Designing a minibinder against a DeoR family regulator

The surface to be covered lies near the N-terminus of a DeoR family transcriptional regulator from Enterobacterales. Two helices and their neighboring loops present a patch of aromatic and aliphatic side chains with polar residues around it. The binder, 63 residues long, lays two helices and its C-terminal tail against this patch. All structures and outcomes here come from a structure prediction model, and none has been tested experimentally.

Target sequence: MLPEERQSFIYSYLYQHAYVTFSALAQLLNVSHMTIRRDIQMLEKDGKVTIISGGAKLNEALKQELPWQEKAQLHHQTKRNIARVAETLVESGQVIYLDAGTTTYEIARSIGDQLKKVTIVTNDFTIGDYLMERQHITFFHTGGQVDRRNRSCIGNSAAAFIRGLNLDIAFISTSSWDIEHGLSTPDEGKALVKQAALASSRRNVLVSDSSKYGKYGMFHICPLQAFDDIIHDDLLPEELQEKIKQLAINLHVVKS

Starting binder: MTDAELQERMRRLFRDWRRIIQRIKDEGGEPSDAQHREAGSKAVAILDYFEQNPERVKPVLSE

The predicted pose of the binder on its target:
């Protein structure tokens, strides 16, 4: 295996698993620990990974979030299954925050198909466009600085609008989370909006699929304990599910 | 399953991963998240399969 091909394999693995040991790679690829360390040093020099004790992890600063339309094509059935459970938490007369995201878009569709009379607040333009055609739903868009890549509003103006509200439920999406660090993002403007929603809501619900676990961004959003509920697919390891339950968080597991 | 069958399964997993990487290179530009995830799924399967059968699949990895 040529050095370039070996480095591509290491990066492919880390993209899905977030962490690998030098020993595991050396044994699999039939090379020395020093060879693996040199390969990882090349990836680190390119800003793709970070060397840690005994291994490497994916550098979350290099991974950009996909554009909204590309994200919408991934895990579509899982997102619909999450949305069905999320909709069961909603009652007529409630004020609901839908955070920007393709998973929360499916929640908006599930709510929009029901006869429940709710008020929806969102920073997502695609959610807003869908709701424009749903006359039984009153909705507010936060406005603010536009993030064209995520088709949403972010930053202080959007956060300030949300802080002026009393929300019954906030459905929060994320690109990255883990048990120890909670939720984080590479985007400060997104962190501000999510923090404002969490602080303004009586019930906080994290909606996520397993592809987002084990990643972290520069900007801390909240500890995991800030959520009353997590709605997640069944690809999350059982040991991790038990750790979440020990935090007194209501975990809803859906079929992926 | 025989050692030969296990080794052939590992060779197939590596071929599949190599085809994905080659397709990414041939298309050019920055790889999408979907392309990275497809390659990542194969890389995870390769390591998981190896860890279950480390002594039986080593000859395949020497190629």
């Amino acid at each position: 295996m040529l050095p370039e091909e070996r480095q591509s394999f290491i990066y492919s693995y880390l993209y899905q698993h977030a962490y690998v040991t030098f020993s595991a790679l050396a044994q699999l690829l039939n090379v020395s620990h020093m060879t693996i360390r040199r390969d990882i040093q090349m990836l680190e020099k390119d800003g793709k990974v970070t060397i840690i004790s005994g291994g490497a992890k994916l550098n979350e600063a290099l991974k950009q979030e996909l554009p909204w339309q590309e994200k919408a094509q991934l895990h579509h059935q899982t997102k619909r299954n999450i949305a069905r459970v999320a909709e069961t938490l909603v009652e007529s007369g409630q004020v609901i925050y839908l955070d920007a995201g393709t998973t929360t878009y499916e929640i908006a569709r599930s709510i929009g198909d029901q006869l429940k009379k709710v008020t929806i607040v969102t920073n997502d333009f695609t959610i807003g466009d869908y709701l424009m055609e749903r006359q039984h739903i009153t909705f507010f868009h936060t406005g603010g600085q536009v993030d064209r890549r995520n088709r949403s509003c972010i930053g202080n103006s959007a956060a300030a609008f949300i802080r002026g509200l009393n929300l019954d439920i906030a459905f929060i999406s994320t690109s990255s989370w883990d048990i120890e660090h909670g939720l984080s993002t590479p985007d400060e403007g997104k962190a501000l909006v999510k923090q404002a929603a969490l602080a303004s809501s009586r019930r906080n619900v994290l909606v996520s699929d397993s592809s987002k676990y084990g990643k972290y961004g520069m900007f801390h959003i909240c500890p995991l304990q800030a959520f009353d509920d997590i709605i997640h697919d069944d690809l999350l390891p059982e040991e991790l599910q038990e750790k979440i339950k020990q935090l007194a968080i209501n975990l809803h597991v859906v079929k992926s | 399953m025989t050692d030969a069958e296990l080794q052939e399964r590992m060779r197939r997993l590596f071929r599949d991963w190599r085809r994905i990487i080659q397709r990414i290179k041939d298309e050019g530009g920055e790889p999408s998240d979907a392309q990275h995830r497809e390659a990542g799924s194969k890389a995870v399967a390769i390591l998981d399969y190896f860890e279950q059968n480390p002594e039986r699949v080593k000859p395949v990895l020497s190629e």

Each design adds mutations to the best design so far, initially the starting binder, and is compared with it. Mutated residues always belong to the binder.

We begin with Ala43→Gly/Phe50→Glu/Glu51→Ile in the second helix. Ala43 sits against the target's Phe9, Ser12 and Tyr13, Phe50 against its Gln27 and Leu28, and Glu51 grazes its Ala24. The combination is predicted to be strongly deleterious, and the binder can no longer be placed reliably. Glycine may loosen the helix and glutamate puts charge beside a leucine, but neither can be singled out.

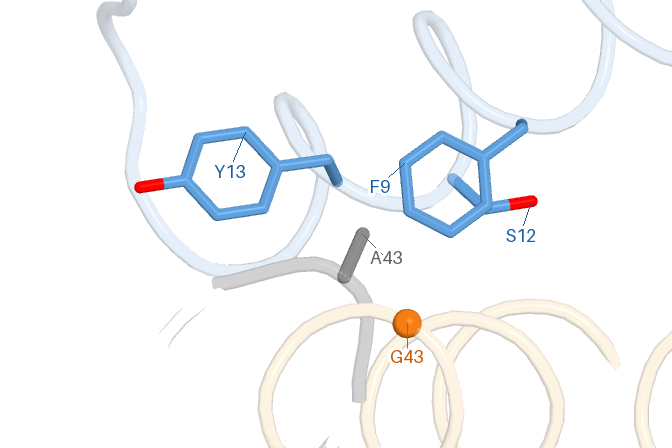
Ala43→Gly beside target Phe9, Ser12 and Tyr13, with the old side chain gray, the new one orange and target residues blue. The close-ups each come from a single predicted structure, whose polar contacts are dashed; a bond that most other predictions lack is treated as absent in the text.

Gly40→Leu changes a second-helix residue that only brushes the target's Ser12 and Gln16. The mutation is predicted to be severely deleterious, leaving no dependable binding pose. The helix probably passes too close to the target here to admit a leucine, so a position with little contact need not have room to spare.

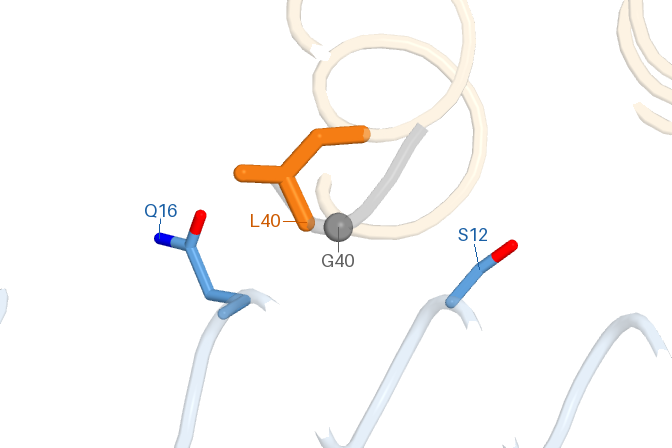
Gly40→Leu with target Ser12 and Gln16.

One turn along, Val44→Ser replaces a side chain resting on the target's Tyr13 and Gln16. This is predicted to be deleterious. Serine touches and hydrogen bonds to the target's His17 instead, which apparently does not repay the lost packing against the tyrosine ring.

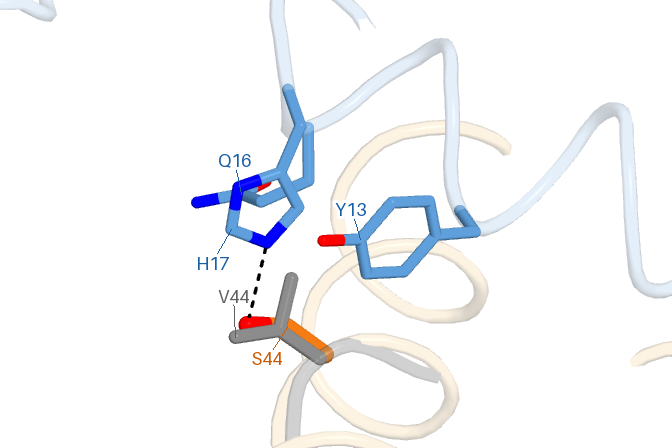
Val44→Ser with target Tyr13, Gln16 and His17.

Next is Trp17→Phe/Gly40→Tyr/Val44→Arg. Trp17, in the first helix, covers the target's Glu5, Ser8, Phe9 and Ser12 and hydrogen bonds to Ser12, while Gly40 and Val44 lie near the target's Gln16. The prediction is strongly deleterious, with no trustworthy pose. Crowding at position 40 would fit the leucine result, though the other mutations may contribute.

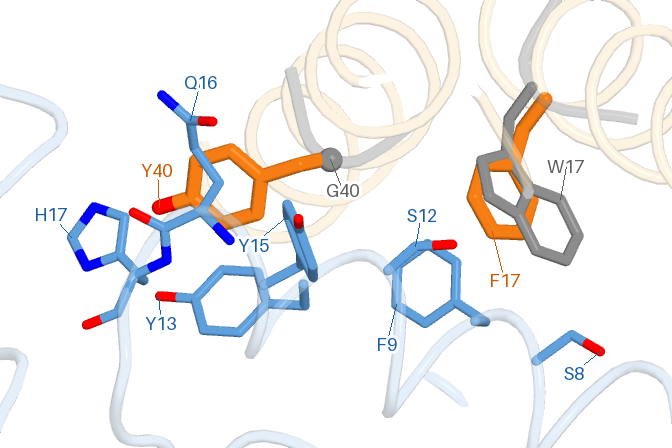
Trp17→Phe and Gly40→Tyr laid onto the earlier pose, with target Ser8, Phe9, Ser12, Tyr13, Tyr15 and Gln16.

Ala39→Asn alters a second-helix residue in faint contact with the target's Ser12. It is predicted to be deleterious, and the pose becomes uncertain. Asparagine is larger, more polar and less inclined to form a helix, any of which could matter.

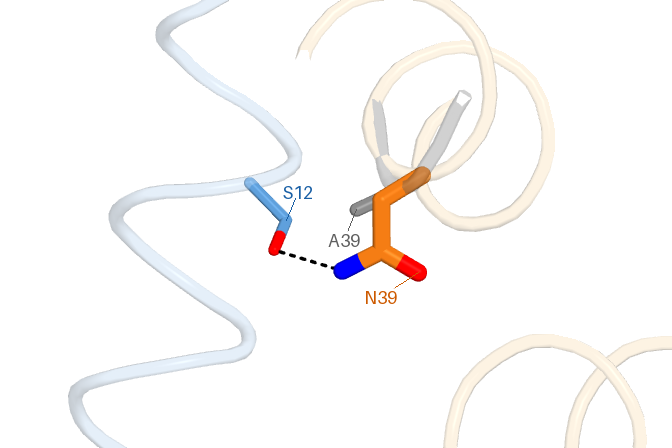
Ala39→Asn near target Ser12.

His36→Tyr exchanges the ring that lies on the target's Tyr11 and Tyr15. The exchange is predicted to be neutral. Tyrosine meets the same residues, suggesting that either ring serves. Elsewhere, binder Ile21 reaches the target's Ser8, while binder Trp17 and Ala43 lose their packing on its Ser12. Histidine stays.

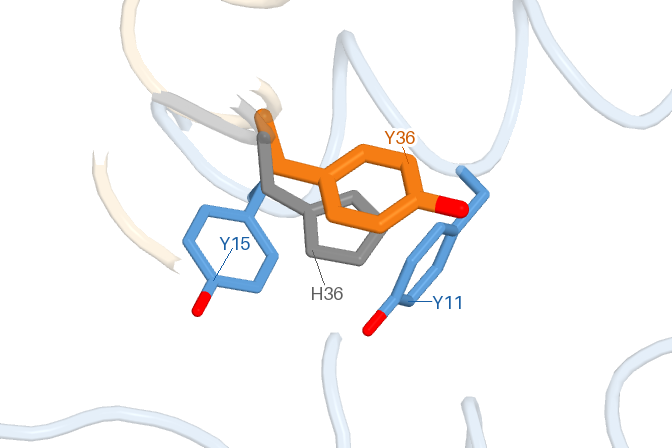
His36→Tyr with target Tyr11 and Tyr15, the old binder laid onto the new pose.

In Phe14→Tyr/Ser32→Leu/Ser41→Gln, the first-helix Phe14 contacts the target's Met1 and Phe9, the loop residue Ser32 has no lasting contact, and Ser41 skims the target's Gln16. Together these are predicted to be deleterious. Tyr14 trades its packing for a hydrogen bond to the target's Glu5, while Leu32 and Gln41 add nothing. The binder's tail also shifts, with Leu61 leaving the target's Leu28 for its Met1 and Phe9. Lost nonpolar contact at position 14 is one plausible cost.

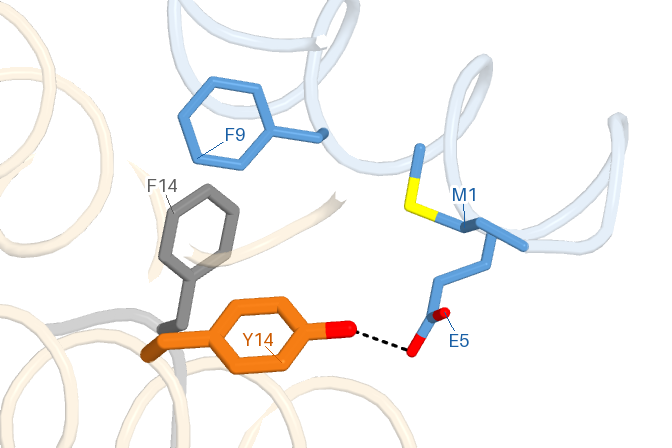
Phe14→Tyr with target Met1, Glu5 and Phe9.

Trp17→Phe/Asp33→Glu/His36→Arg changes the tryptophan over the target's first helix, an aspartate that hydrogen bonds to its Tyr15, and the histidine on its Tyr11 and Tyr15. Overall the design is predicted to be neutral, and it is not kept. Phe17 holds only target Phe9 and Ser12, Glu33 loses the hydrogen bond, and binder Phe14 leaves target Phe9. Arg36 stays on Tyr15 and forms a salt bridge with the target's Glu60, which may offset these losses.

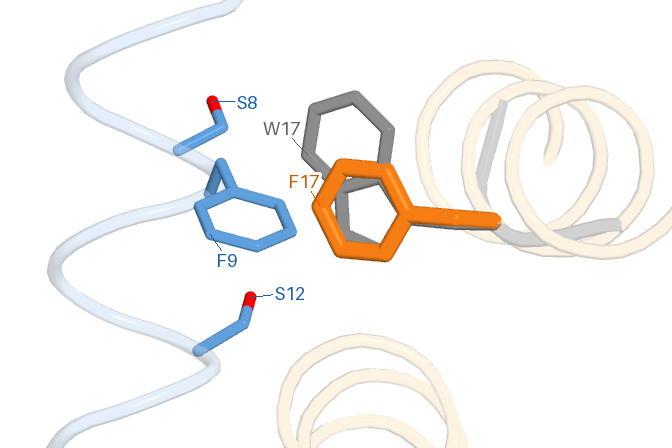
Trp17→Phe with target Ser8, Phe9 and Ser12, the old binder laid onto the new pose.

Arg18→Tyr replaces a first-helix residue that lies against the target's Glu5 and forms a salt bridge with it. A deleterious effect is predicted. Tyrosine still touches Glu5 and hydrogen bonds to it, but cannot pair with its charge, which is the likely cost. Other contacts shift too, with binder Trp17 leaving target Glu5 and binder Leu61 leaving target Leu28.

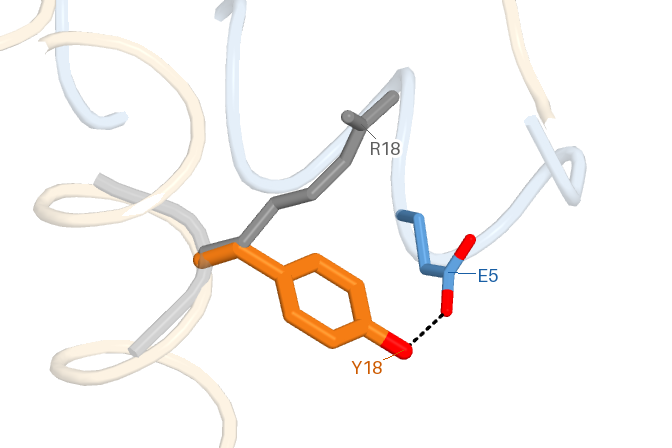
Arg18→Tyr with target Glu5, the old binder laid onto the new pose.

Ala43→Leu enlarges the side chain nestled among the target's Phe9, Ser12 and Tyr13. It is predicted to be highly deleterious, and no convincing complex forms. The space seems to fit a methyl group and little more. The earlier glycine design hints that less is also unwelcome, although it carried other mutations.

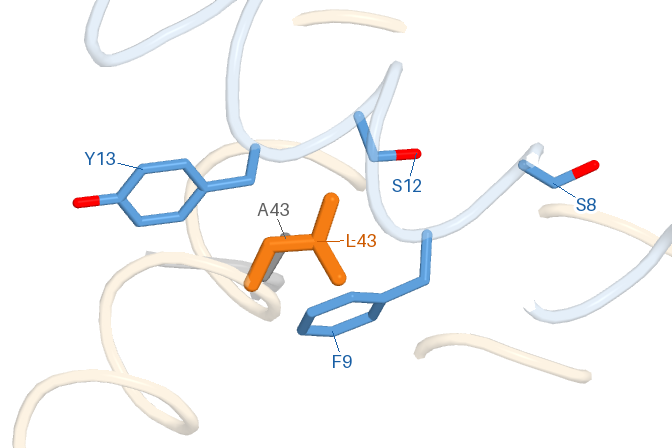
Ala43→Leu laid onto the earlier pose, with target Ser8, Phe9, Ser12 and Tyr13.

Leu47→Met changes the second-helix residue between the target's Tyr13 and Leu28. This mutation is predicted to be beneficial, giving a new best design so far. Methionine keeps both contacts and also reaches the target's Ala24. Its longer, unbranched side chain probably adapts better to the nonpolar groove between the target's helices.

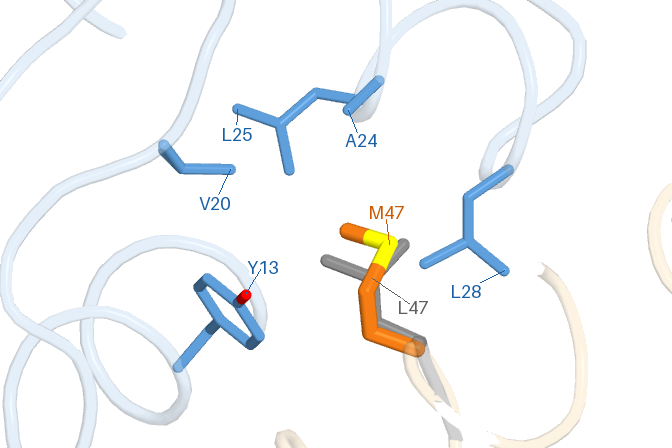
Leu47→Met with target Tyr13, Val20, Ala24, Leu25 and Leu28, the old binder laid onto the new pose.

With Met47 in place, Trp17→Phe/His36→Leu/Leu61→Asn alters the residues over the target's Phe9 and Ser12, on its Tyr11 and Tyr15, and against its Leu28, respectively. The set is predicted to be strongly deleterious, with no reliable pose. Shrinking the tryptophan while changing both ends of the interface may be too much at once, but no single cause is evident.

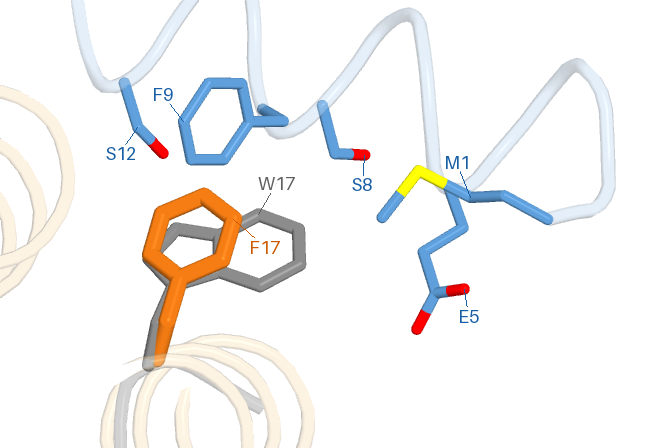
Trp17→Phe laid onto the earlier pose, with target Met1, Glu5, Ser8, Phe9 and Ser12.

Ile46→Val/Met47→Leu shortens an isoleucine on the target's Phe9 and Leu28 and restores leucine in the groove by its Tyr13, Ala24 and Leu28. The pair is predicted to be deleterious. Both new residues keep the same partners, including Ala24, so the contacts do not explain the drop. How snugly the space is filled may matter more than which residues are touched.

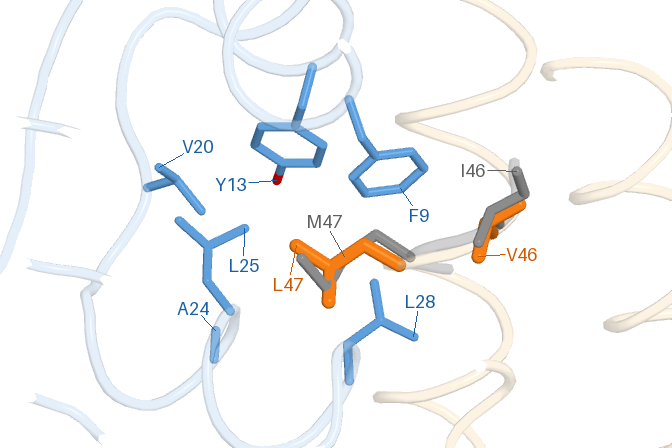
Ile46→Val and Met47→Leu with target Phe9, Tyr13, Val20, Ala24, Leu25 and Leu28.

Met10→Phe/His36→Lys/Met47→Leu combines a first-helix position lacking steady contact, the histidine on the target's Tyr11 and Tyr15, and the methionine in the groove. Here the prediction is deleterious. Phe10 just reaches the target's Leu28, and Lys36 pairs with its Glu60 but leaves its Tyr11. Leu47 loses target Ala24, binder Phe14 loses target Phe9, and binder Asp33 and Arg37 weaken their hold on target Tyr15. These scattered losses seem to outweigh the salt bridge.

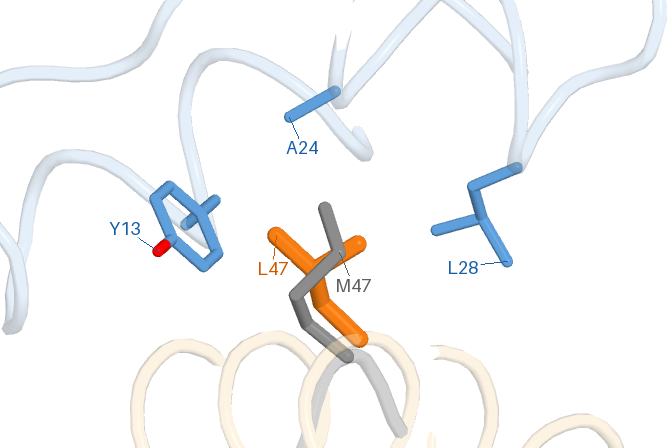
Met47→Leu with target Tyr13, Ala24 and Leu28, the old binder laid onto the new pose.

Phe14→Leu/Trp17→Phe/Val44→Ala shrinks the two aromatics around the target's Phe9 and the valine on its Tyr13 and Gln16. This design is predicted to be deleterious. Leu14 retains only a slight touch on target Met1, Phe17 loses target Glu5, Ser8 and the hydrogen bond to Ser12, and Ala44 keeps its partners. Thinner coverage of the target's first helix is the likely cause.

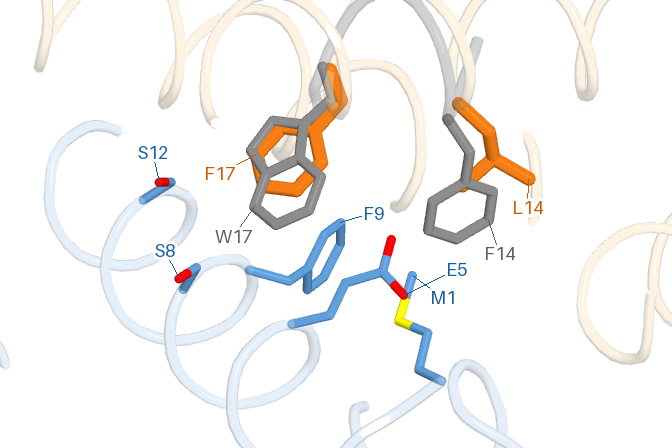
Phe14→Leu and Trp17→Phe with target Met1, Glu5, Ser8, Phe9 and Ser12.

His36→Leu/Ser41→Ala/Glu51→Leu falls within the second helix. His36 lies on the target's Tyr11 and Tyr15, Ser41 now hydrogen bonds to its Gln16, and Glu51 has no persistent contact. The combination is predicted to be beneficial and becomes the best design so far. Leu36 packs against both tyrosines, Ala41 gives up the hydrogen bond, and Leu51 stays clear of the target. No new contact accounts for the gain, though leucine may suit the tyrosine rings, and alanine favors a helix more than serine does.

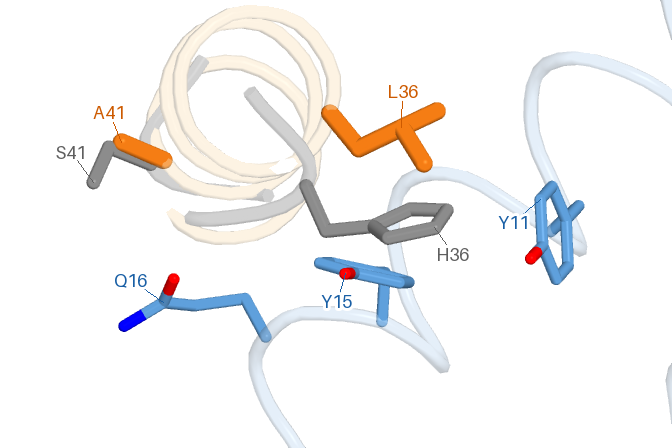
His36→Leu and Ser41→Ala with target Tyr11, Tyr15 and Gln16.

Tyr49→Leu/Leu61→Asn changes a second-helix residue without steady target contact and the tail leucine on the target's Leu28. The two are predicted to be beneficial, and both are kept. Leu49 remains out of contact, while Asn61 hydrogen bonds to the backbone of the target's Leu29. Binder Val60 gains a backbone hydrogen bond with target Leu28, binder Pro59 meets target Asn30, and Met47 reaches target Leu25. Binder Arg18 keeps its salt bridge to Glu5 but loses its packing there. The tail appears better anchored, although Leu49 could help indirectly. Since Leu36 and Asn61 both belonged to an earlier design that fared badly, that result probably reflects Trp17→Phe or the particular combination.

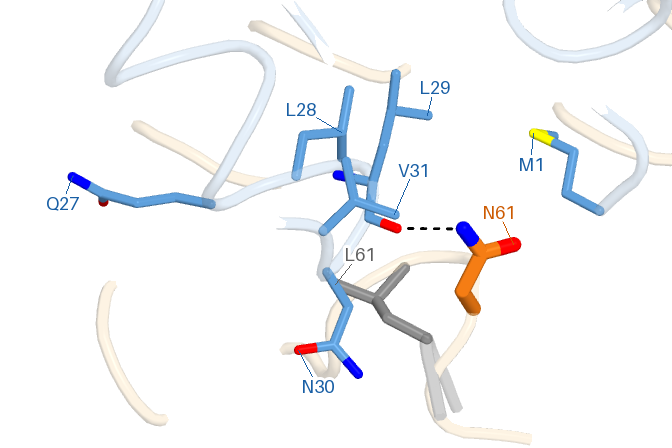
Leu61→Asn with target Met1, Gln27, Leu28, Leu29, Asn30 and Val31.

This design is the best overall. It carries His36→Leu/Ser41→Ala/Leu47→Met/Tyr49→Leu/Glu51→Leu/Leu61→Asn, is predicted to be far better than the starting binder, and has a confidently modelled interface.

Final binder: MTDAELQERMRRLFRDWRRIIQRIKDEGGEPSDAQLREAGAKAVAIMDLFLQNPERVKPVNSE

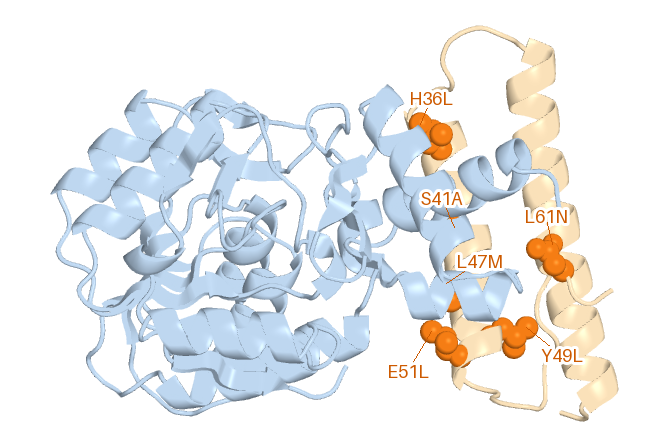
The final complex, with the target pale blue, the binder pale orange and side chains that differ from the start as orange spheres.

For this target, the predictions favor a close nonpolar fit over Phe9, Tyr13 and Leu28. The best design supplies it with large aromatics at binder positions 14, 17 and 50, valine at 44, isoleucine at 46 and a flexible methionine at 47. Between these, they favor small residues: alanine at 39 and 43 and glycine at 40.

Around the edge, the favored design has Arg18 paired with the target's Glu5, Asp33 hydrogen bonded to its Tyr15, leucine at 36 on its Tyr11 and Tyr15, and a tail with Asn61 that bonds to the backbone at its Leu28 and Leu29. Histidine and tyrosine are comparable to each other at 36. Binder Arg37 rests on target Tyr15 and Leu66 but lies near the like charge of target Arg149, a possible liability that remains untested. The predictions argue against adding bulk at 40 or 43, shrinking both first-helix aromatics, and trading nonpolar packing or the Glu5 salt bridge for a side-chain hydrogen bond in the helices.